# Tuning an antibody against a molybdopterin synthase sulfur carrier

The target is the sulfur carrier subunit of molybdopterin synthase from Rhodothermales, a small protein that supplies sulfur for molybdenum cofactor synthesis.

Target sequence: MEGEERGGCWIGPAPDAFRGRPSSPFVQASPHVTVRVLLFDVLRREVGASEVTAEVPDGGTAGLLLDQLAEAHAPVARHRPVVRLAVNRRYVPAETPLADGDEVALITPVSGG

Starting antibody Fv: VH: QVQLVQSGAEVRKPGASTKVSCKASGYTFTYYSMHWVRQAPGQGLEWMGIIQPRSGTATYAQKLQGRVTMTRDTSTSTVYMELSSLRSEDTAVYYCARVLLAVVTESPPLNYWGQGTLVTVSS VL: QSVLTQPSSVSGTPGQRVTISCSGSSSNIGGNSVNWYQQLPGTAPKLLIYGNNNRPSGVPDRFSGSKSGTSASLAISGLQSEDEADYYCAAIDDSLDALVFGGGTKLTVL

Structure prediction before any mutation:
Amino acid sequence: MEGEERGGCWIGPAPDAFRGRPSSPFVQASPHVTVRVLLFDVLRREVGASEVTAEVPDGGTAGLLLDQLAEAHAPVARHRPVVRLAVNRRYVPAETPLADGDEVALITPVSGG
Amino acid sequence: QVQLVQSGAEVRKPGASTKVSCKASGYTFTYYSMHWVRQAPGQGLEWMGIIQPRSGTATYAQKLQGRVTMTRDTSTSTVYMELSSLRSEDTAVYYCARVLLAVVTESPPLNYWGQGTLVTVSS
Amino acid sequence: QSVLTQPSSVSGTPGQRVTISCSGSSSNIGGNSVNWYQQLPGTAPKLLIYGNNNRPSGVPDRFSGSKSGTSASLAISGLQSEDEADYYCAAIDDSLDALVFGGGTKLTVL
């Protein structure tokens, strides 16, 4: 029940008091938080999605998330030098810690290029 | 840049043990689980187990339970895989591999791999 | 005797589209995502597709993946000689509590 259905659709951190889950070694391999990543403009087009769900290690920052997304998505890697990060609709420095359920937007300044 | 550098090739006799190391660099070692995967000559890939470097907790493939131990040393950013009671069918290339974390998927993707360590078991 | 079944070999000519199948069960592909790995001779595997249909950085867009029911497929369009390699599907198996791989498919470019 935790599978693709939550990862592929935006059903991420629904306000659901219940999550019931298996003790799979892969699910509990390391502590993490789950965030919503919002993609706009060129990133949205080239990644092919307006939103992805990502896991970040407990203690991880917005900058670490960007590094990980660049590993997962070539368009993010290509545009990385100009990407600005916003968490819960506020621009933040890369060192900003992320919390479970955070909304992280990747904003490019390109205006018509 | 992420690197996983493994210890060199080994030749062992049946009944002996082998301990392969995998030194990680270029990322925060304790943040990512590490998997071990082996490949016998001319054969496919076989998952051996997973270790979480932060806690040291490891889980092993049922087939290998009792013969394999995975440990780590956080001060050197190194994971270890020890396989005991070696048999000829344990001859294989042994790989460490790091998970790709920024994605939510049921099956962990392994996006960085060590160069492999050949362990030959022969009498 | 892999948990996930792949053809032992497939072939194609440059420019063609080829597909590699991966057949599993409800305990693995049916409930869990599929990853694909490319292995060039003498090298470590390389992640090619994750989460059924996503490409990590560095993988050309001529590689694509799909999943339906308990089966998955890797497609390679615009086949090139450097695509000659072994290809493995992989998924979690809930019954084994393990990551399982297909037996591998050798792709030959004619």

The site spans a loop from Pro25 to Pro31, a strand and loop from Thr53 to Gly60, and a largely helical stretch from Leu64 to Ala77. Antibody residues are marked VH or VL and numbered sequentially along each chain; unmarked residues belong to the target.

Every structure and binding outcome here comes from prediction, with nothing measured. Each step is compared with the baseline, the best design so far.

## 1. VH Q52N

Shortening this CDR-H2 glutamine is predicted to be harmless. Asparagine keeps the amide, and like glutamine it packs against Ala29 and hydrogen-bonds to its backbone. With no clear gain, the baseline stays.

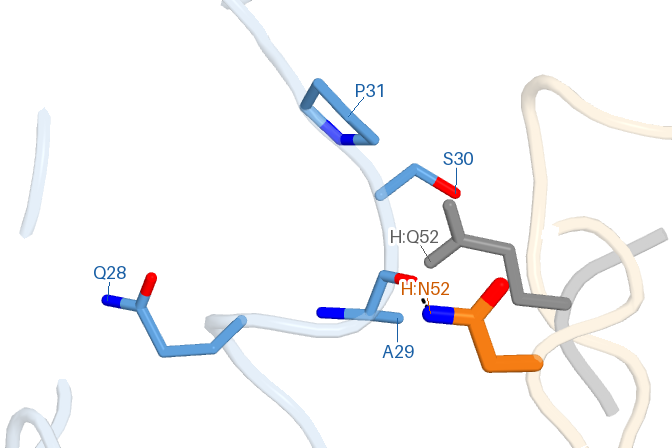
VH Q52N beside Gln28, Ala29, Ser30 and Pro31, with the old side chain gray, the new one orange and target residues blue. Dashes in these pictures mark polar contacts in a single prediction; the discussion ignores those that don't recur across predictions.

## 2. VL P56K

Predicted affinity decreases with this CDR-L2 substitution, so it is dropped. Proline and lysine both only graze Glu71 and Ala72, but Glu71 loses its hydrogen bonds to VH Asn111 and the VL Ser57 backbone. Proline's rigidity may help position its neighbor.

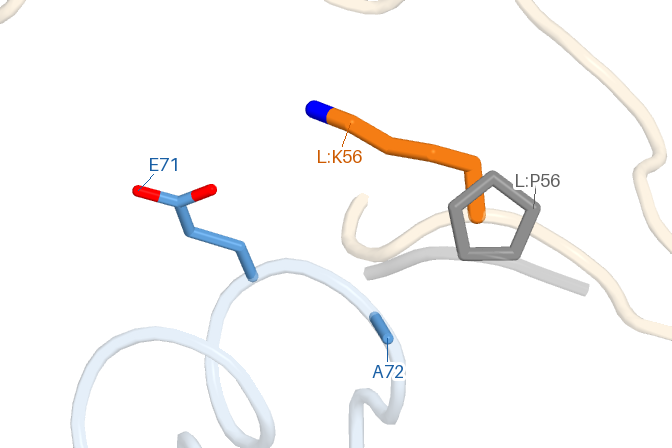
VL P56K near Glu71 and Ala72.

## 3. VH Y32F and VL G51L

Together, these substitutions are predicted to be tolerated, and the baseline is unchanged. Without its hydroxyl, VH residue 32 in CDR-H1 trades a hydrogen bond to Gln68 for packing on Leu64. VL Leu51 in CDR-L2 brushes Trp10 and Ile11, where glycine had no steady contact.

The pose shifts: the VH Ala102 backbone bonds to Gln68, while VH Arg98 loses its salt bridge to Glu71. Gains and losses may cancel.

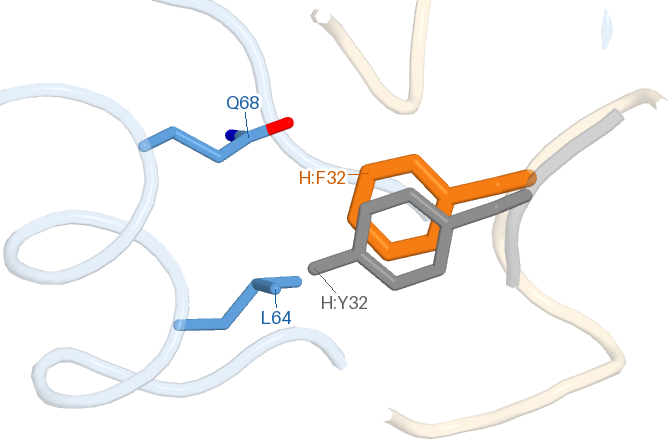
VH Y32F with Leu64 and Gln68.

## 4. VH V104A

Trimming this CDR-H3 valine leaves predicted affinity about the same. Valine packs along Thr53, Ala54 and Glu55, whereas alanine only skims Thr53 and Asp16 to Phe18. Valine's bulk seems dispensable, but the baseline retains it.

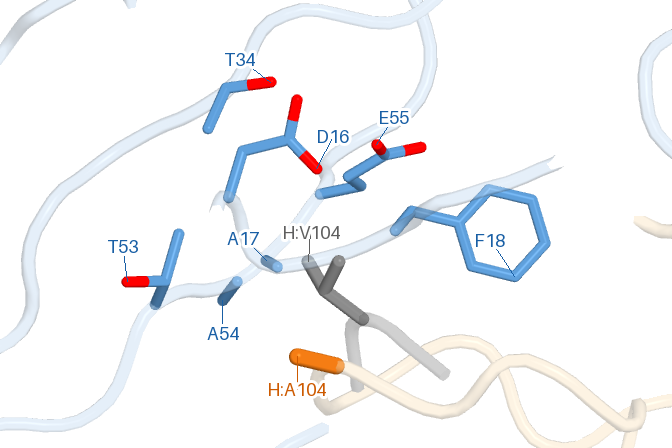
VH V104A with Asp16 to Phe18, Thr34 and Thr53 to Glu55.

## 5. VH A102G

Predicted affinity increases sharply, and this CDR-H3 variant becomes the baseline. Alanine packed against Gln68. Glycine instead uses its backbone to hydrogen-bond with Gln68 and with the backbone of Glu55. Removing the methyl group probably lets the loop approach or bend enough to make these bonds, outweighing the lost packing of VH Tyr112 on Glu71.

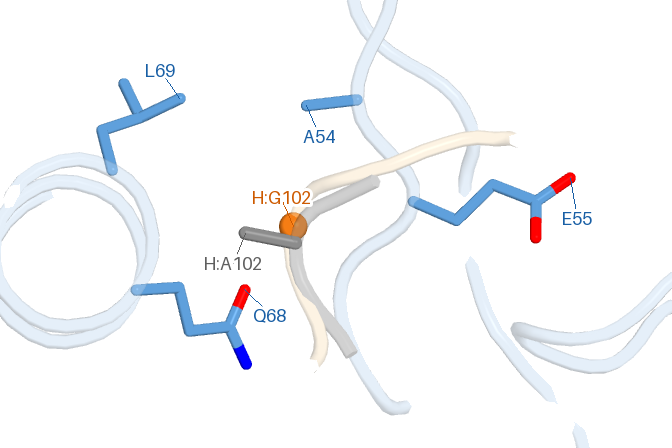
VH A102G with Ala54, Glu55, Gln68 and Leu69.

## 6. VH E106D

The shorter acid is predicted to be harmless. Neither side chain at this CDR-H3 position holds a steady target contact, which may explain the indifference. VL Ser57 gains a hydrogen bond to the Glu71 backbone, but the baseline stands.

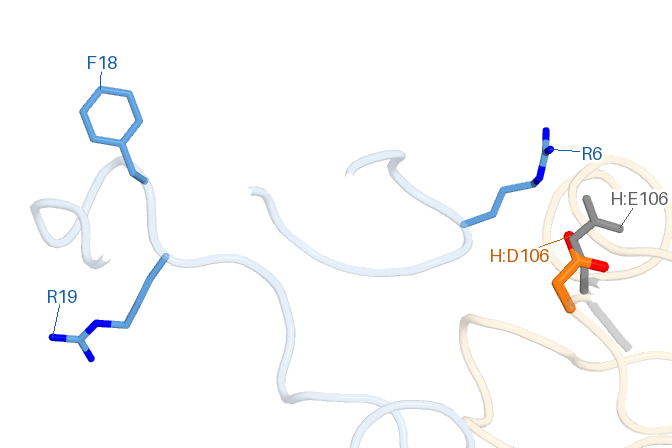
VH E106D with Arg6, Phe18 and Arg19.

## 7. VH Q52N

On the current baseline, this substitution is again predicted to be tolerated. Glutamine now only brushes Gln28 and Ser30, and asparagine restores the packing and backbone hydrogen bond at Ala29. Those contacts bring no clear benefit, so glutamine stays.

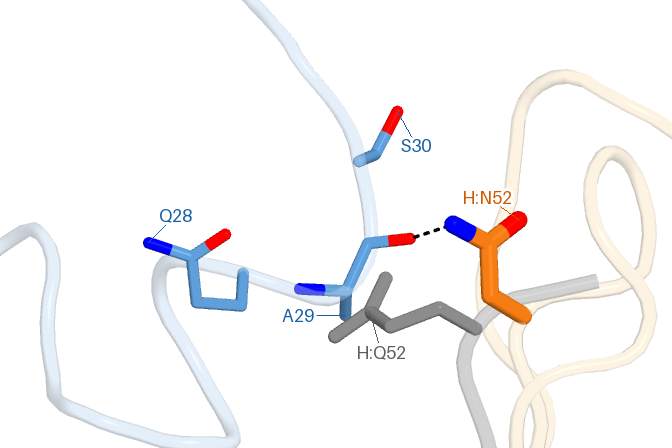
VH Q52N with Gln28, Ala29 and Ser30.

## 8. VH P108A

This CDR-H3 substitution is predicted to be very damaging and is discarded. Proline has no steady target contact in this baseline, while alanine packs on Phe26. However, VH Leu101 loses its hold on Pro57 and Gln68. The proline ring probably matters for shaping the loop.

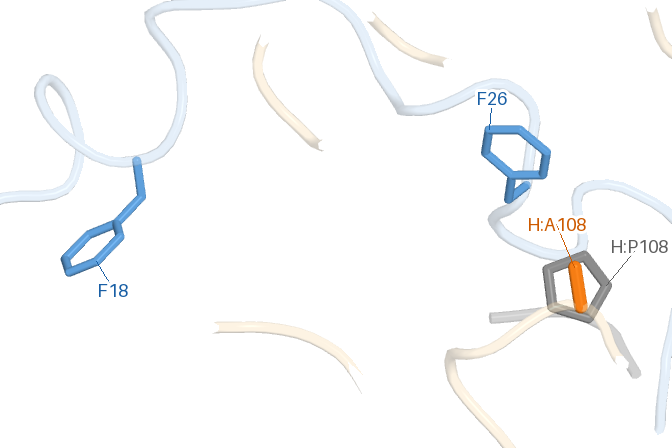
VH P108A with Phe18 and Phe26.

## 9. VH Y31I

Isoleucine at this CDR-H1 position is predicted to be harmful, so tyrosine remains. Both pack against Pro57 and Leu64, and the contacts do not explain the decline. A flat aromatic ring may cover this hydrophobic patch better than a branched chain.

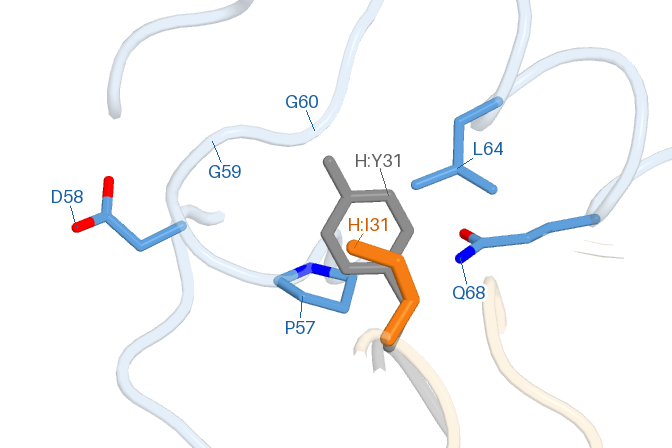
VH Y31I with Pro57 to Gly60, Leu64 and Gln68.

## 10. VH S107Y and VH P108V

Predicted affinity decreases steeply with this CDR-H3 pair, and the baseline holds. VH Tyr107, like the serine before it, finds no steady contact. VH Val108 gains packing on Phe26, but VH Val104 slips away from Ala54 and Glu55. The pattern echoes step 8 and fits a structural role for proline, although the tyrosine could also contribute.

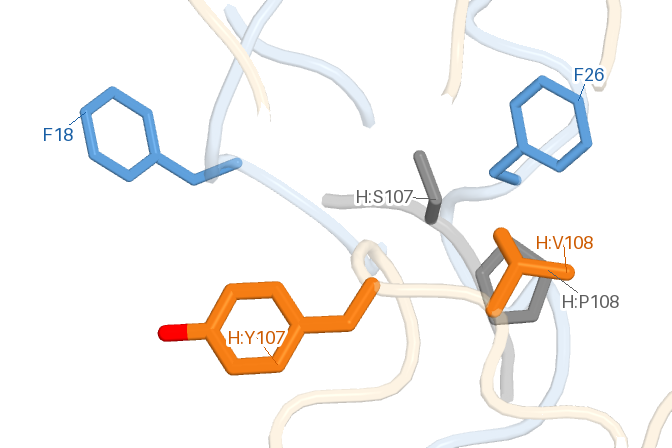
VH S107Y and VH P108V with Phe18 and Phe26.

## 11. VH L101G

Another glycine in CDR-H3 is predicted to be advantageous and is carried forward. Leucine packed on Pro57 and Gln68, while glycine merely grazes Gln68. VH Tyr32 now packs on Pro57 and hydrogen-bonds to Gln68, and VH Arg54 packs on Pro31, though VH Asn111 loses its bond to Glu71. Removing leucine plausibly makes room for the neighboring loops to settle.

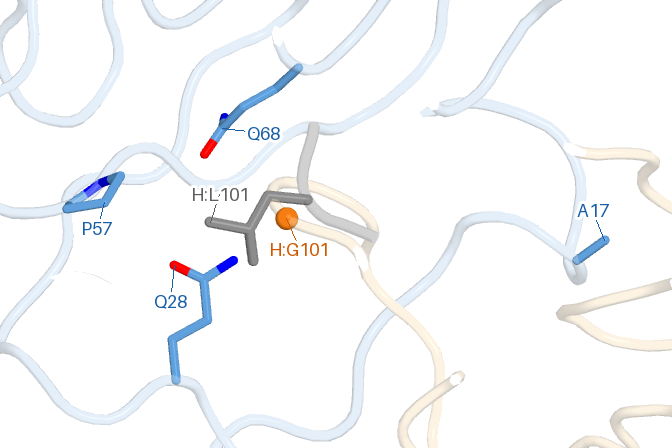
VH L101G with Ala17, Gln28, Pro57 and Gln68.

## 12. VH Y31T

Threonine is predicted to be highly damaging and is not kept. It touches Pro57 but loses tyrosine's contact with Leu64. The pose shifts, separating VH Tyr32 from Pro57 and undoing VH Gln52's packing on Ala29. Taken with step 9, this suggests the patch needs a large side chain, preferably aromatic.

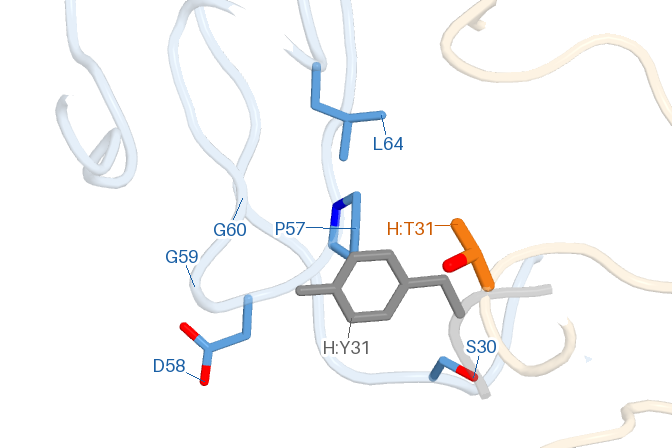
VH Y31T with Ser30, Pro57 to Gly60 and Leu64.

## 13. VH V104A and VL G31R

The pair is predicted to be helpful and becomes the baseline. VH Ala104 keeps valine's packing on Thr53 to Glu55. In CDR-L1, glycine grazed Arg21, and VL Arg31 has no steady contact.

Elsewhere, VH Ser33 gains hydrogen bonds to the Val27 and Gln28 backbone, while VH Gly102 loses its bond to Glu55 and VH His35 leaves Phe26. Neither substitution can take the credit, since VH V104A was tried alone only on an earlier baseline.

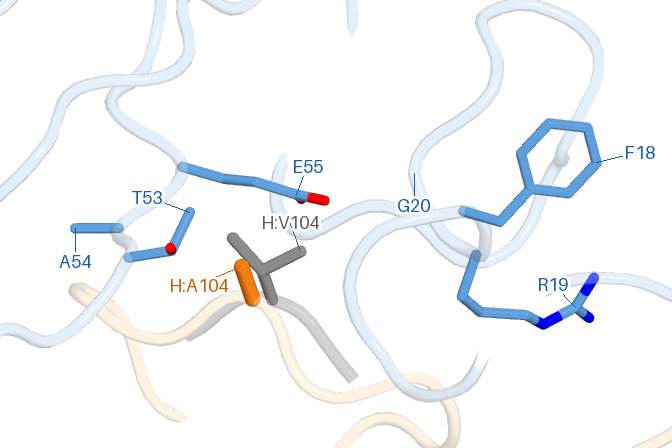
VH V104A with Phe18 to Gly20 and Thr53 to Glu55.

## 14. VH V99N

Predicted affinity barely moves, and valine stays at this CDR-H3 position. Both side chains pack against Gln28, whose polar surface seems to accept either a small hydrophobe or an amide.

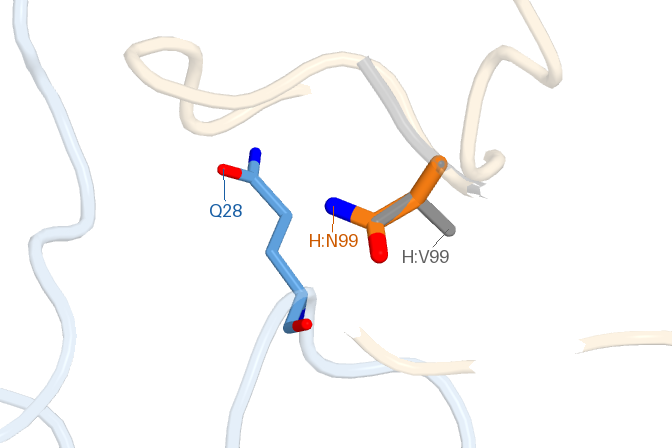
VH V99N beside Gln28.

## What this target wants

The best design comes from step 13 and carries VH L101G, VH A102G, VH V104A and VL G31R. Its modelled interface is confident, and its predicted affinity is far above the starting design's.

Final sequence: VH: QVQLVQSGAEVRKPGASTKVSCKASGYTFTYYSMHWVRQAPGQGLEWMGIIQPRSGTATYAQKLQGRVTMTRDTSTSTVYMELSSLRSEDTAVYYCARVLGGVATESPPLNYWGQGTLVTVSS VL: QSVLTQPSSVSGTPGQRVTISCSGSSSNIGRNSVNWYQQLPGTAPKLLIYGNNNRPSGVPDRFSGSKSGTSASLAISGLQSEDEADYYCAAIDDSLDALVFGGGTKLTVL

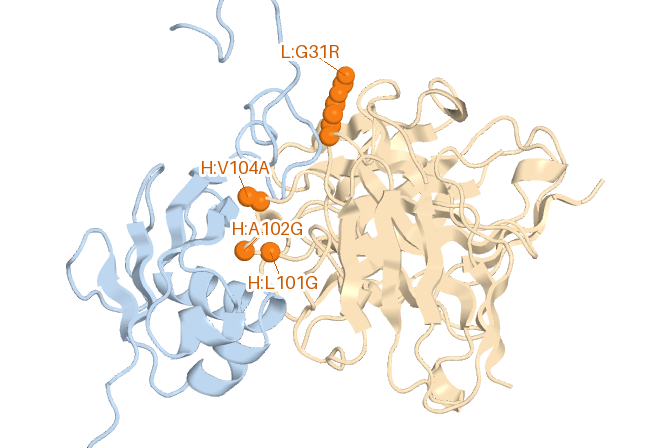
The final complex, with the target pale blue, the antibody pale orange and side chains that differ from the start as orange spheres.

The predictions favor a CDR-H3 that presents its backbone, with glycine at VH 101 and 102. In the final model, the VH Gly102 backbone bonds to Gln28 and Gln68, and VH Val103 pairs with the Glu55 backbone. They also favor tyrosine at VH 31, covering Pro57 and Leu64, and prolines at VH 108 and VL 56.

Around these, Phe26 sits against hydrophobic VH Trp47, VH Ile50, VH Pro108 and VL Ile92. Glu71 forms a salt bridge with VH Arg98, and the serines at VH 33 and VL 57 bond to exposed target backbone. These partners, the proline aside, were never substituted, so their importance is inferred from structure alone.

VH 52, 99, 104 and 106 tolerate the similar-sized or smaller residues tried. The predictions argue against shrinking VH Tyr31, replacing either proline, or assuming that a new contact means a better design.